# Reading a nanobody interface, variant by variant

The starting design is a nanobody (VHH) of 114 residues, modelled against a helical tetratricopeptide repeat protein from Rotaria sordida, possibly a single domain of it.

Target: MMYFNLARLYYRQENWTTALQIFQKSLNMVFEQDQQHPQLAEICNCLGLTYAHRKDCLKAEHYHRLDVEGAEKILPYDHPDLQRYQYQLEITLLQLNRIGIQHS

Starting nanobody: QVQLQESGGGLVQAGGSLRLSCAASGSSSSFDQAGWYRQAPGKQREFVAISIFRLLDYAGSVKGRFTISRDNAKNTVYLQMNSLEPEDTAVYYCNVEINGDDYWGQGTQVTVSA

Predicted starting complex, target first:
């Protein structure tokens, strides 16, 4: 909970390394409380965005797959958050194609 | 300075099993993430499996056949590969992240003969 807001502050400062570390702590804490917690999708989305800024498109794609899959379990197909997550996954897959890296 | 040592590769017949290991030395911190990727000759490197704390994810082509696990006390990640197929032939790379820093293994060859 507290770690999520702190990570976002570092993200806005473009301190990607620190933001990643704190987002990862937030993910672990929320997951340990509830493996289906609604916030898990948003934390994964933030991790995906942050890895994309670090130019780690493979890890960005992993986290964006997790955010889409998590959100699909609890959100309707036309929910704006799910659409946003799906859009970010699509952008990441296009970036992977441009650099020649494949994910199944 | 973190160093990764991969082991467990080799030649196996289709239907067989192998277990890959990737051990980190030079760090007292455990993995934030650990995963496996592979690259077949003439192809792009592709995702196989990842462990993000207790979240696990697999490529569709290996789901149900491969299992990622890790031993945090030994700073080691494993890939148990069952029901191997010739299409699994590749160089397998481990990837770990420790305190925001990214490390790759040197790769280990897995060859599955028909």
């Amino acid at each position: 909970m507290m770690y999520f807001n702190l990570a976002r502050l570092y993200y806005r400062q473009e301190n990607w390394t620190t933001a990643l570390q704190i987002f990862q702590k937030s993910l672990n804490m929320v997951f340990e409380q509830d493996q289906q917690h609604p916030q898990l999708a948003e934390i994964c989305n933030c991790l995906g965005l942050t890895y994309a800024h670090r130019k780690d498109c493979l890890k960005a794609e992993h986290y964006h797959r997790l955010d889409v899959e998590g959100a699909e379990k609890i959100l309707p197909y036309d929910h704006p958050d799910l659409q946003r997550y799906q859009y970010q996954l699509e952008i990441t897959l296009l970036q992977l194609n441009r650099i020649g890296i494949q994910h199944s | 300075q973190v160093q990764l040592q991969e082991s467990g590769g080799g030649l196996v017949q289709a239907g067989g099993s192998l277990r890959l290991s990737c051990a980190a030395s030079g760090s007292s911190s455990s993995f934030d993430q650990a995963g496996w990727y592979r690259q077949a000759p003439g192809k792009q490197r592709e995702f196989v499996a990842i462990s993000i704390f207790r979240l696990l994810d697999y490529a569709g082509s290996v789901k149900g056949r491969f299992t990622i696990s890790r031993d945090n006390a030994k700073n080691t990640v494993y890939l148990q590969m069952n029901s191997l197929e010739p299409e699994d032939t590749a160089v397998y790379y481990c990837n770990v992240e420790i305190n925001g820093d990214d490390y790759w293994g040197q790769g280990t060859q897995v060859t599955v003969s028909a």

Numbering is sequential along each chain, not by an antibody scheme. All structures and mutation effects come from computation rather than experiment.

The nanobody meets the target's helices with its three CDR loops and part of its framework. In CDR1, Gln33 hydrogen-bonds to target Tyr51 and Tyr63. CDR2 lies against target residues including Leu27, Phe31, His62 and Tyr63. In CDR3, Asn95, Glu97 and Asp102 gather around target Lys59. This design is the first running best, and each variant is built on the running best of the moment.

## 1. R54Y/D102A

Is the R54Y/D102A variant predicted to bind less or more avidly than the running best?

Result: About equally, so the running best stays.

In CDR2, position 54 trades arginine's packing on target Phe31 for tyrosine's packing on target Leu66 and a hydrogen bond to its backbone. Ala102 gives up a salt bridge to target Lys59 but escapes the like charge of target Asp56. The pose shifts, and gains and losses may cancel.

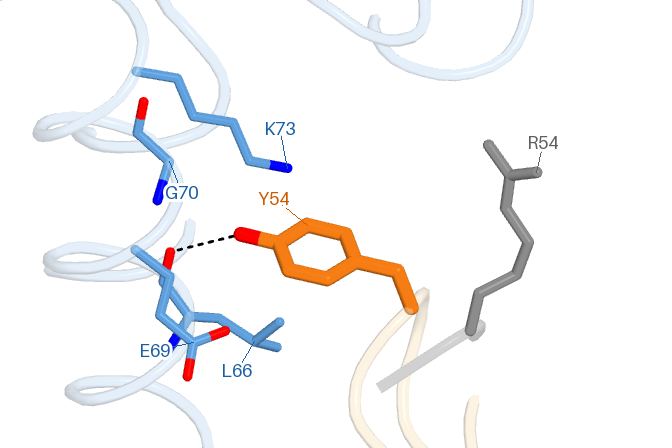
R54Y near target Leu66 and Glu69, with the old binder laid onto the new pose, the old side chain gray, the new one orange and target residues blue. The close-ups each come from a single predicted structure, whose polar contacts are dashed; the text goes by what most predictions agree on, which may be fewer bonds.

## 2. I52W/R54N

True or false: I52W/R54N changes predicted binding very little.

Result: False; it deteriorates, and the variant is dropped.

The binder's Ile52 rests on target Tyr63, and its Arg54 on target Phe31. The variant has no reliable pose. Tryptophan may be too bulky or asparagine too short, but the effects cannot be separated.

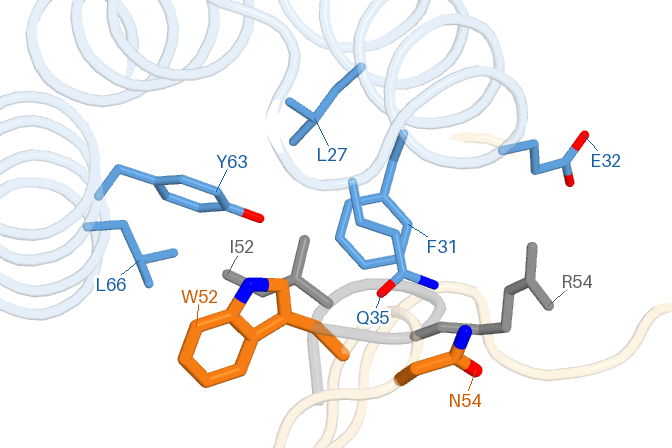
I52W/R54N near target Leu27, Phe31, Tyr63 and Leu66.

## 3. R54I/N95Y

Does R54I/N95Y improve the modelled fit to the target?

Result: No, predicted binding worsens, and the running best stays.

The mutations remove the arginine that leans on target Phe31 and the small amide that hydrogen-bonds to target Lys59. No dependable placement emerges to show what the replacements do.

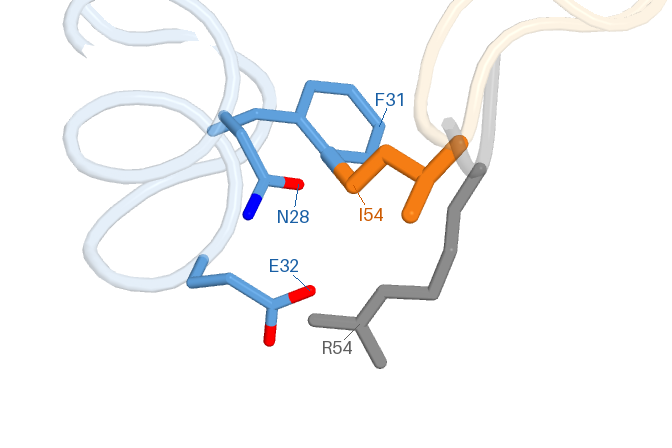
R54I beside target Asn28, Phe31 and Glu32.

## 4. A59Y/N95Y

Should we expect A59Y/N95Y to bind less or more avidly?

Result: Less avidly in the model, so it is set aside.

The binder's Ala59, in CDR2, has no steady contact to lose, and the variant's pose is uncertain. N95Y is common to this setback and the previous one, suggesting that a large ring suits the site by target Lys59 poorly.

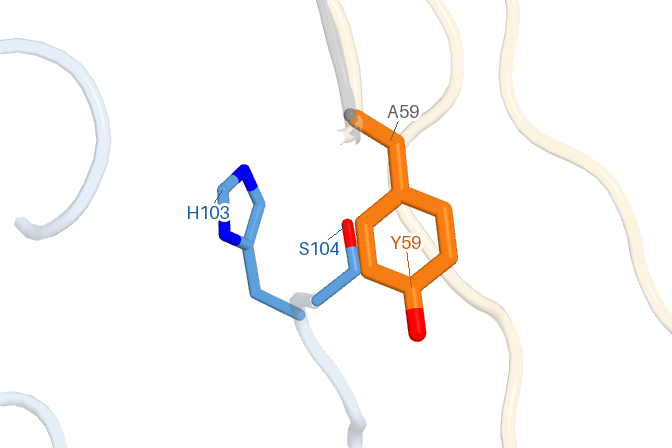
A59Y near target His103 and Ser104, with the variant laid onto the earlier design's pose.

## 5. I52V/N99K

True or false: I52V/N99K leaves computed binding much as it is.

Result: False; it improves, and this becomes the running best.

Valine, a carbon smaller than isoleucine, packs on target Gln24 instead of Tyr63. In CDR3, Asn99 only grazes target Gln21, and Lys99 merely brushes target Thr17 and Gln21. The smaller side chain may let CDR2 settle better, though neither mutation is tested alone.

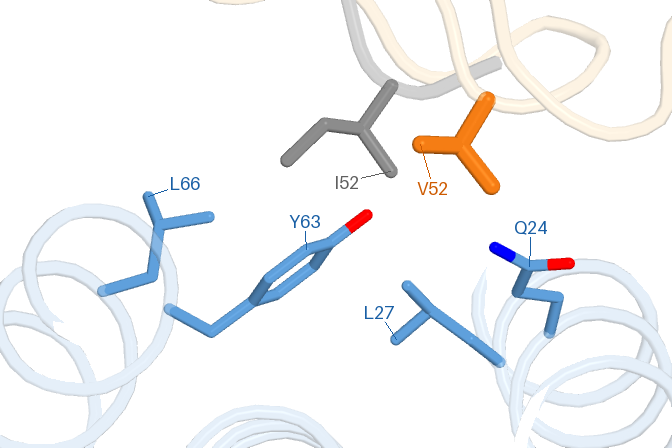
I52V among target Gln24, Leu27, Tyr63 and Leu66.

## 6. R54K

Does R54K improve complementarity at the interface?

Result: No, predicted binding is about unchanged, and the mutation is not kept.

In the running best, the binder's Arg54 now packs on target Glu32 and forms a salt bridge with it. Lysine does both and adds a backbone hydrogen bond with target Asn28. One long, positive side chain apparently substitutes for another.

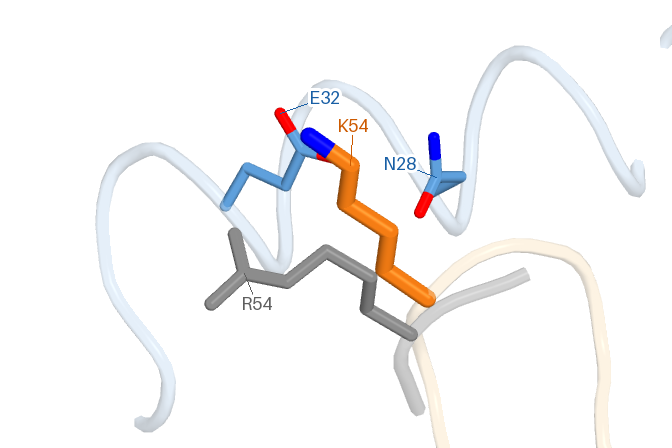
R54K beside target Asn28 and Glu32.

## 7. I50V

Would you expect I50V to bind less or more avidly than the running best?

Result: About equally, by prediction, so Ile50 stays.

Both isoleucine and valine pack on target His62 from this CDR2 position. Both branch close to the backbone, and the extra carbon seems to contribute little.

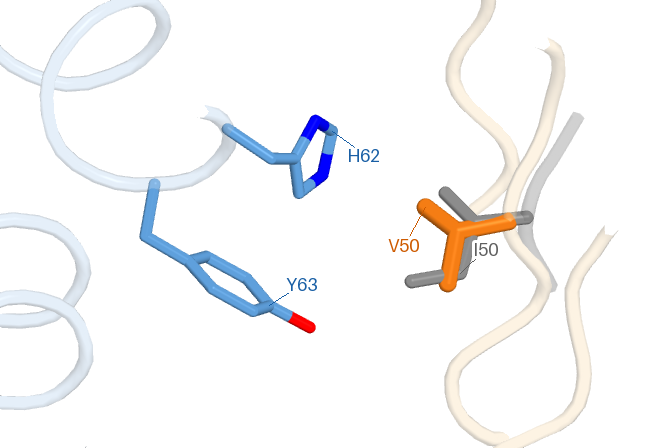
I50V beside target His62 and Tyr63.

## 8. D101M

True or false: D101M makes little difference to predicted binding.

Result: True, and the running best stands.

The binder's Asp101, in CDR3, scarcely reaches target Thr17, and methionine finds no lasting contact. A position so marginal can plausibly lose its charge without consequence.

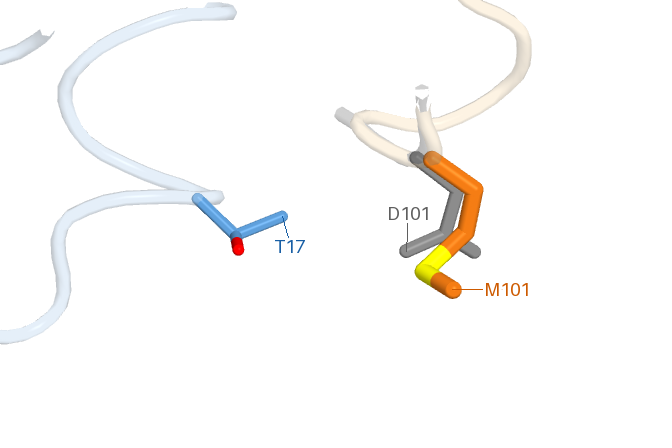
D101M near target Thr17.

## 9. L55F/E97P

Does L55F/E97P give a better modelled interface?

Result: No, predicted binding worsens greatly, and the pair is dropped.

The binder's Leu55 packs on target Leu27 and Phe31. Its Glu97 hydrogen-bonds to target Gln24 and Tyr51 and forms a salt bridge with target Lys59. Proline can make none of those side-chain bonds and restricts the backbone, so it is the likelier reason that no credible pose appears.

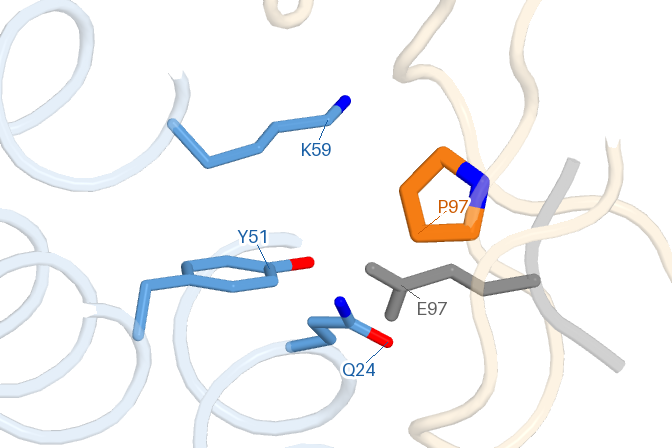
E97P near target Gln24, Tyr51 and Lys59.

## 10. I50L/N95Q

Is I50L/N95Q computed to bind less or more avidly?

Result: Far less avidly, and it is discarded.

Both mutations look conservative, yet the model cannot place the variant with confidence. Leucine moves the branch point of the side chain resting on target His62, while glutamine lengthens the amide that bonds to target Lys59. Either could spoil a close fit.

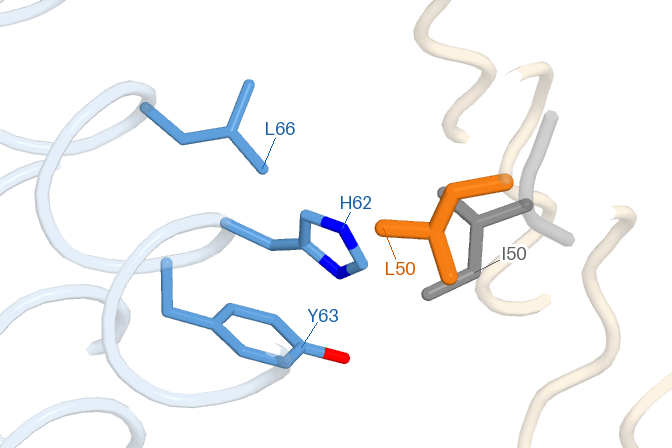
I50L near target His62, Tyr63 and Leu66.

## 11. N95Q/G100M

True or false: N95Q/G100M hardly alters predicted binding.

Result: False; it deteriorates sharply, and the running best stays.

Again the binder's link from Asn95 to target Lys59 is altered, and again the pose is unreliable. The binder's Gly100, in CDR3, makes a backbone hydrogen bond with target Arg54, perhaps using a conformation that methionine cannot easily adopt.

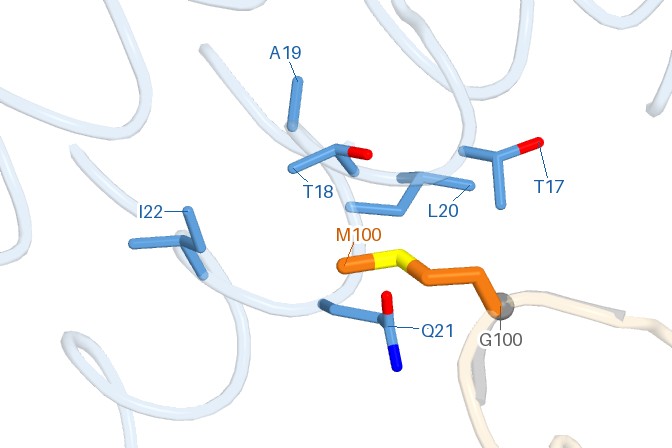
G100M near target Thr17, Leu20 and Gln21, with the variant laid onto the earlier design's pose.

## 12. Q33E

Does Q33E improve the fit to the target?

Result: No, predicted binding is far worse, so Gln33 stays.

In the running best, Gln33 hydrogen-bonds to target Gln24, Tyr51 and Tyr63 and packs on the last. Glutamate keeps the shape but yields no trustworthy pose. It cannot donate a side-chain hydrogen bond, and it probably puts negative charge near the binder's own Glu97. Here a single mutation accounts for the loss.

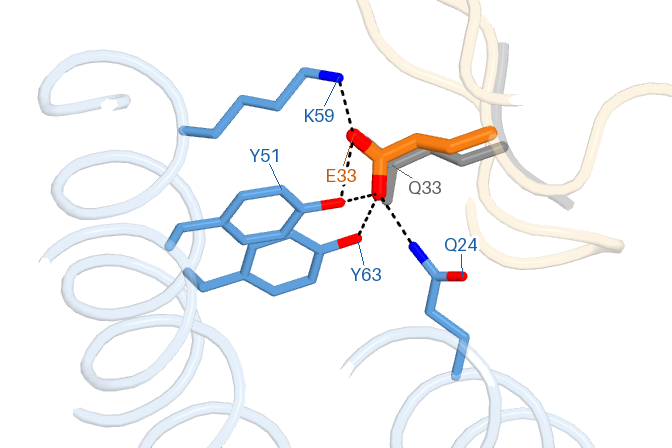
Q33E among target Gln24, Tyr51, Lys59 and Tyr63.

## 13. D32H/G100Y

Will D32H/G100Y bind less or more avidly in the model?

Result: Far less avidly by prediction, and it is not kept.

The binder's Asp32, in CDR1, only skims target Gln21 and Gln24, whereas its Gly100 bonds to target Arg54. With no convincing pose to inspect, suspicion falls on replacing the glycine again, though histidine may contribute.

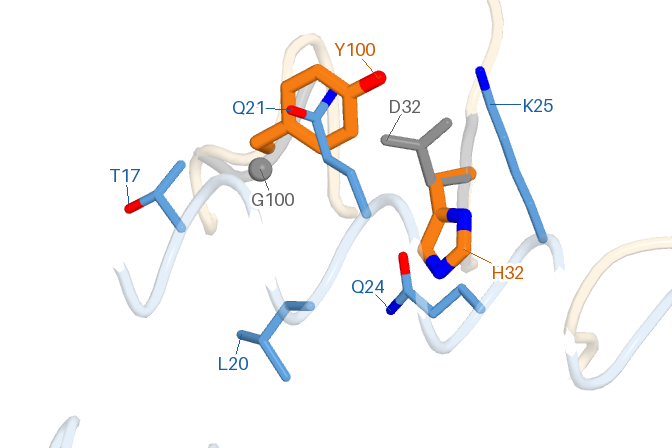
D32H/G100Y near target Thr17, Gln21 and Gln24, with the variant laid onto the earlier design's pose.

## 14. F53G/R54K

True or false: F53G/R54K has little effect on computed binding.

Result: False; it improves, giving a new running best.

The binder's Phe53 packs on target Gln24 and Asn28, while glycine hardly meets Asn28. Lys54 makes a backbone hydrogen bond with target Asn28 and packs on target Phe31 and Glu32, without arginine's salt bridge. R54K alone was neutral, so the gain seems to need F53G. Lost contacts do not explain it, but glycine may let the loop relax.

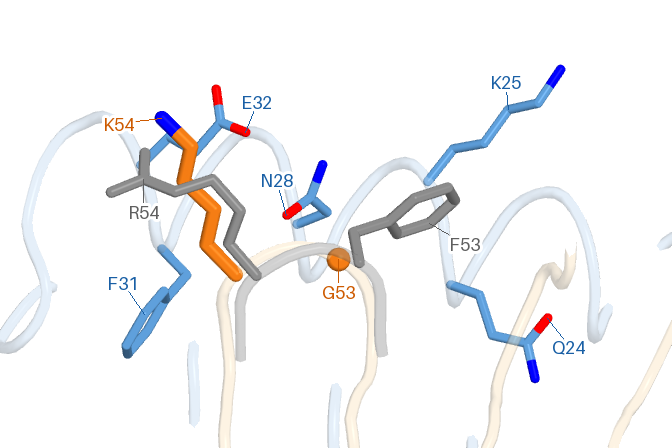
F53G/R54K near target Gln24, Asn28, Phe31 and Glu32.

## 15. L55F

Does L55F improve complementarity with the target?

Result: Yes, predicted binding improves, and this is now the running best.

Phenylalanine keeps leucine's packing on target Leu27 and Phe31 and also reaches target Leu66, apparently filling this hydrophobic patch better. The binder's Asp57 switches from packing on target His62 to hydrogen-bonding with it. This result also points to E97P as the problem in variant 9, although the background differs.

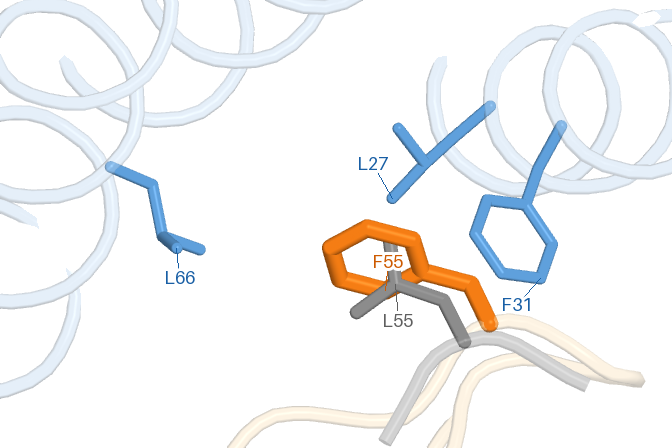
L55F among target Leu27, Phe31 and Leu66.

## 16. I50H/F55Y

Is I50H/F55Y expected to bind less or more avidly?

Result: Far less avidly in the model, so the running best holds.

His50 keeps isoleucine's packing on target His62 and Tyr63 and adds hydrogen bonds to both. Tyr55 keeps phenylalanine's partners. However, the binder's Gln33 no longer packs on target Tyr63, nor its framework Tyr37 on target Leu58. Burying polar groups may also cost more than the new bonds repay.

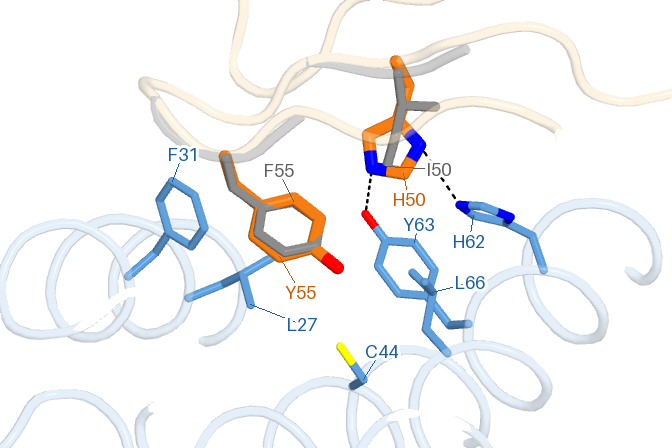
I50H/F55Y near target Leu27, Phe31, His62, Tyr63 and Leu66.

## 17. D32T/G100D

True or false: D32T/G100D changes predicted binding very little.

Result: False; it deteriorates greatly, and the variant is dropped.

The binder's Asp32 by now hydrogen-bonds to target Gln21, whereas threonine only brushes target Gln24. Asp100 packs on target Thr17 and bonds to target Gln21, but glycine's bond with target Arg54 is gone. The binder's Lys99 gains a backbone bond with target Gln21, while its Gln33 stops packing on target Tyr63. The new contacts seem a poor exchange.

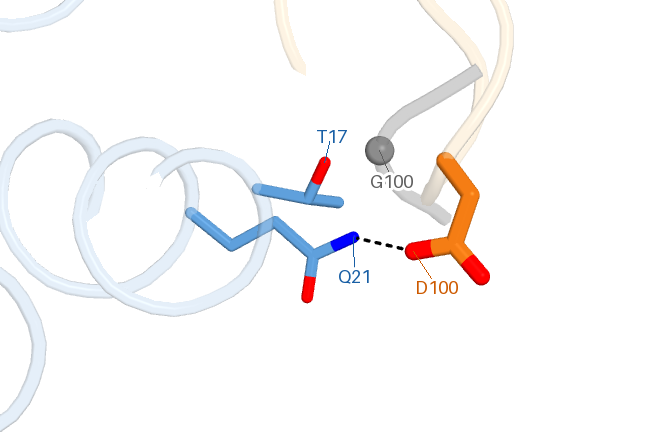
G100D beside target Thr17 and Gln21.

## The final design

The best design is variant 15, carrying I52V/F53G/R54K/L55F/N99K. It is predicted to bind far better than the start, with a confidently modelled interface.

Final nanobody: QVQLQESGGGLVQAGGSLRLSCAASGSSSSFDQAGWYRQAPGKQREFVAISVGKFLDYAGSVKGRFTISRDNAKNTVYLQMNSLEPEDTAVYYCNVEIKGDDYWGQGTQVTVSA

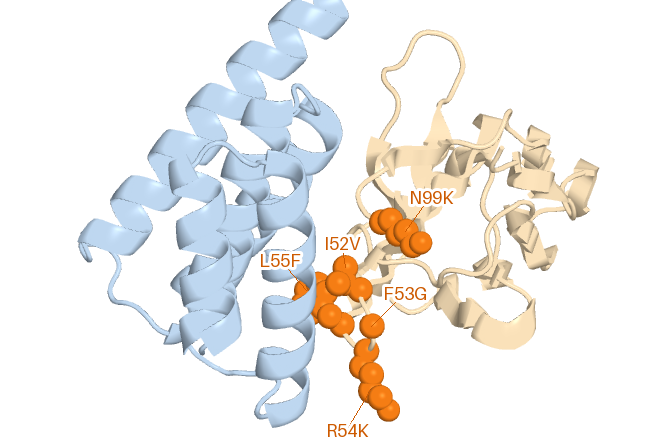
The final complex, with the target pale blue, the binder pale orange and side chains that differ from the start as orange spheres.

## What this target wants

The predictions favor a precise polar core. The binder's Gln33 and Glu97 bond to target Gln24 and Tyr51, with Gln33 also engaging target Tyr63. Its Asn95, Glu97 and Asp102 hold target Lys59, and its Gly100 bonds to target Arg54.

Alongside, they favor hydrophobic packing from CDR2: phenylalanine at 55 against target Leu27, Phe31 and Leu66, and compact, branched side chains at 50 and 52. Glycine at 53 works with lysine at 54, a position that tolerates some variety. Framework Tyr37 and Phe47 rest on target Leu58 and His62 respectively.

The clearest thing to avoid is glutamate at binder position 33. The predictions also disfavor larger residues at 95, proline at 97, replacing the glycine at 100, tryptophan at 52, and polar groups at 50 and 55, though that evidence comes from paired mutations. Added hydrogen bonds do not guarantee better predicted binding when established contacts are lost.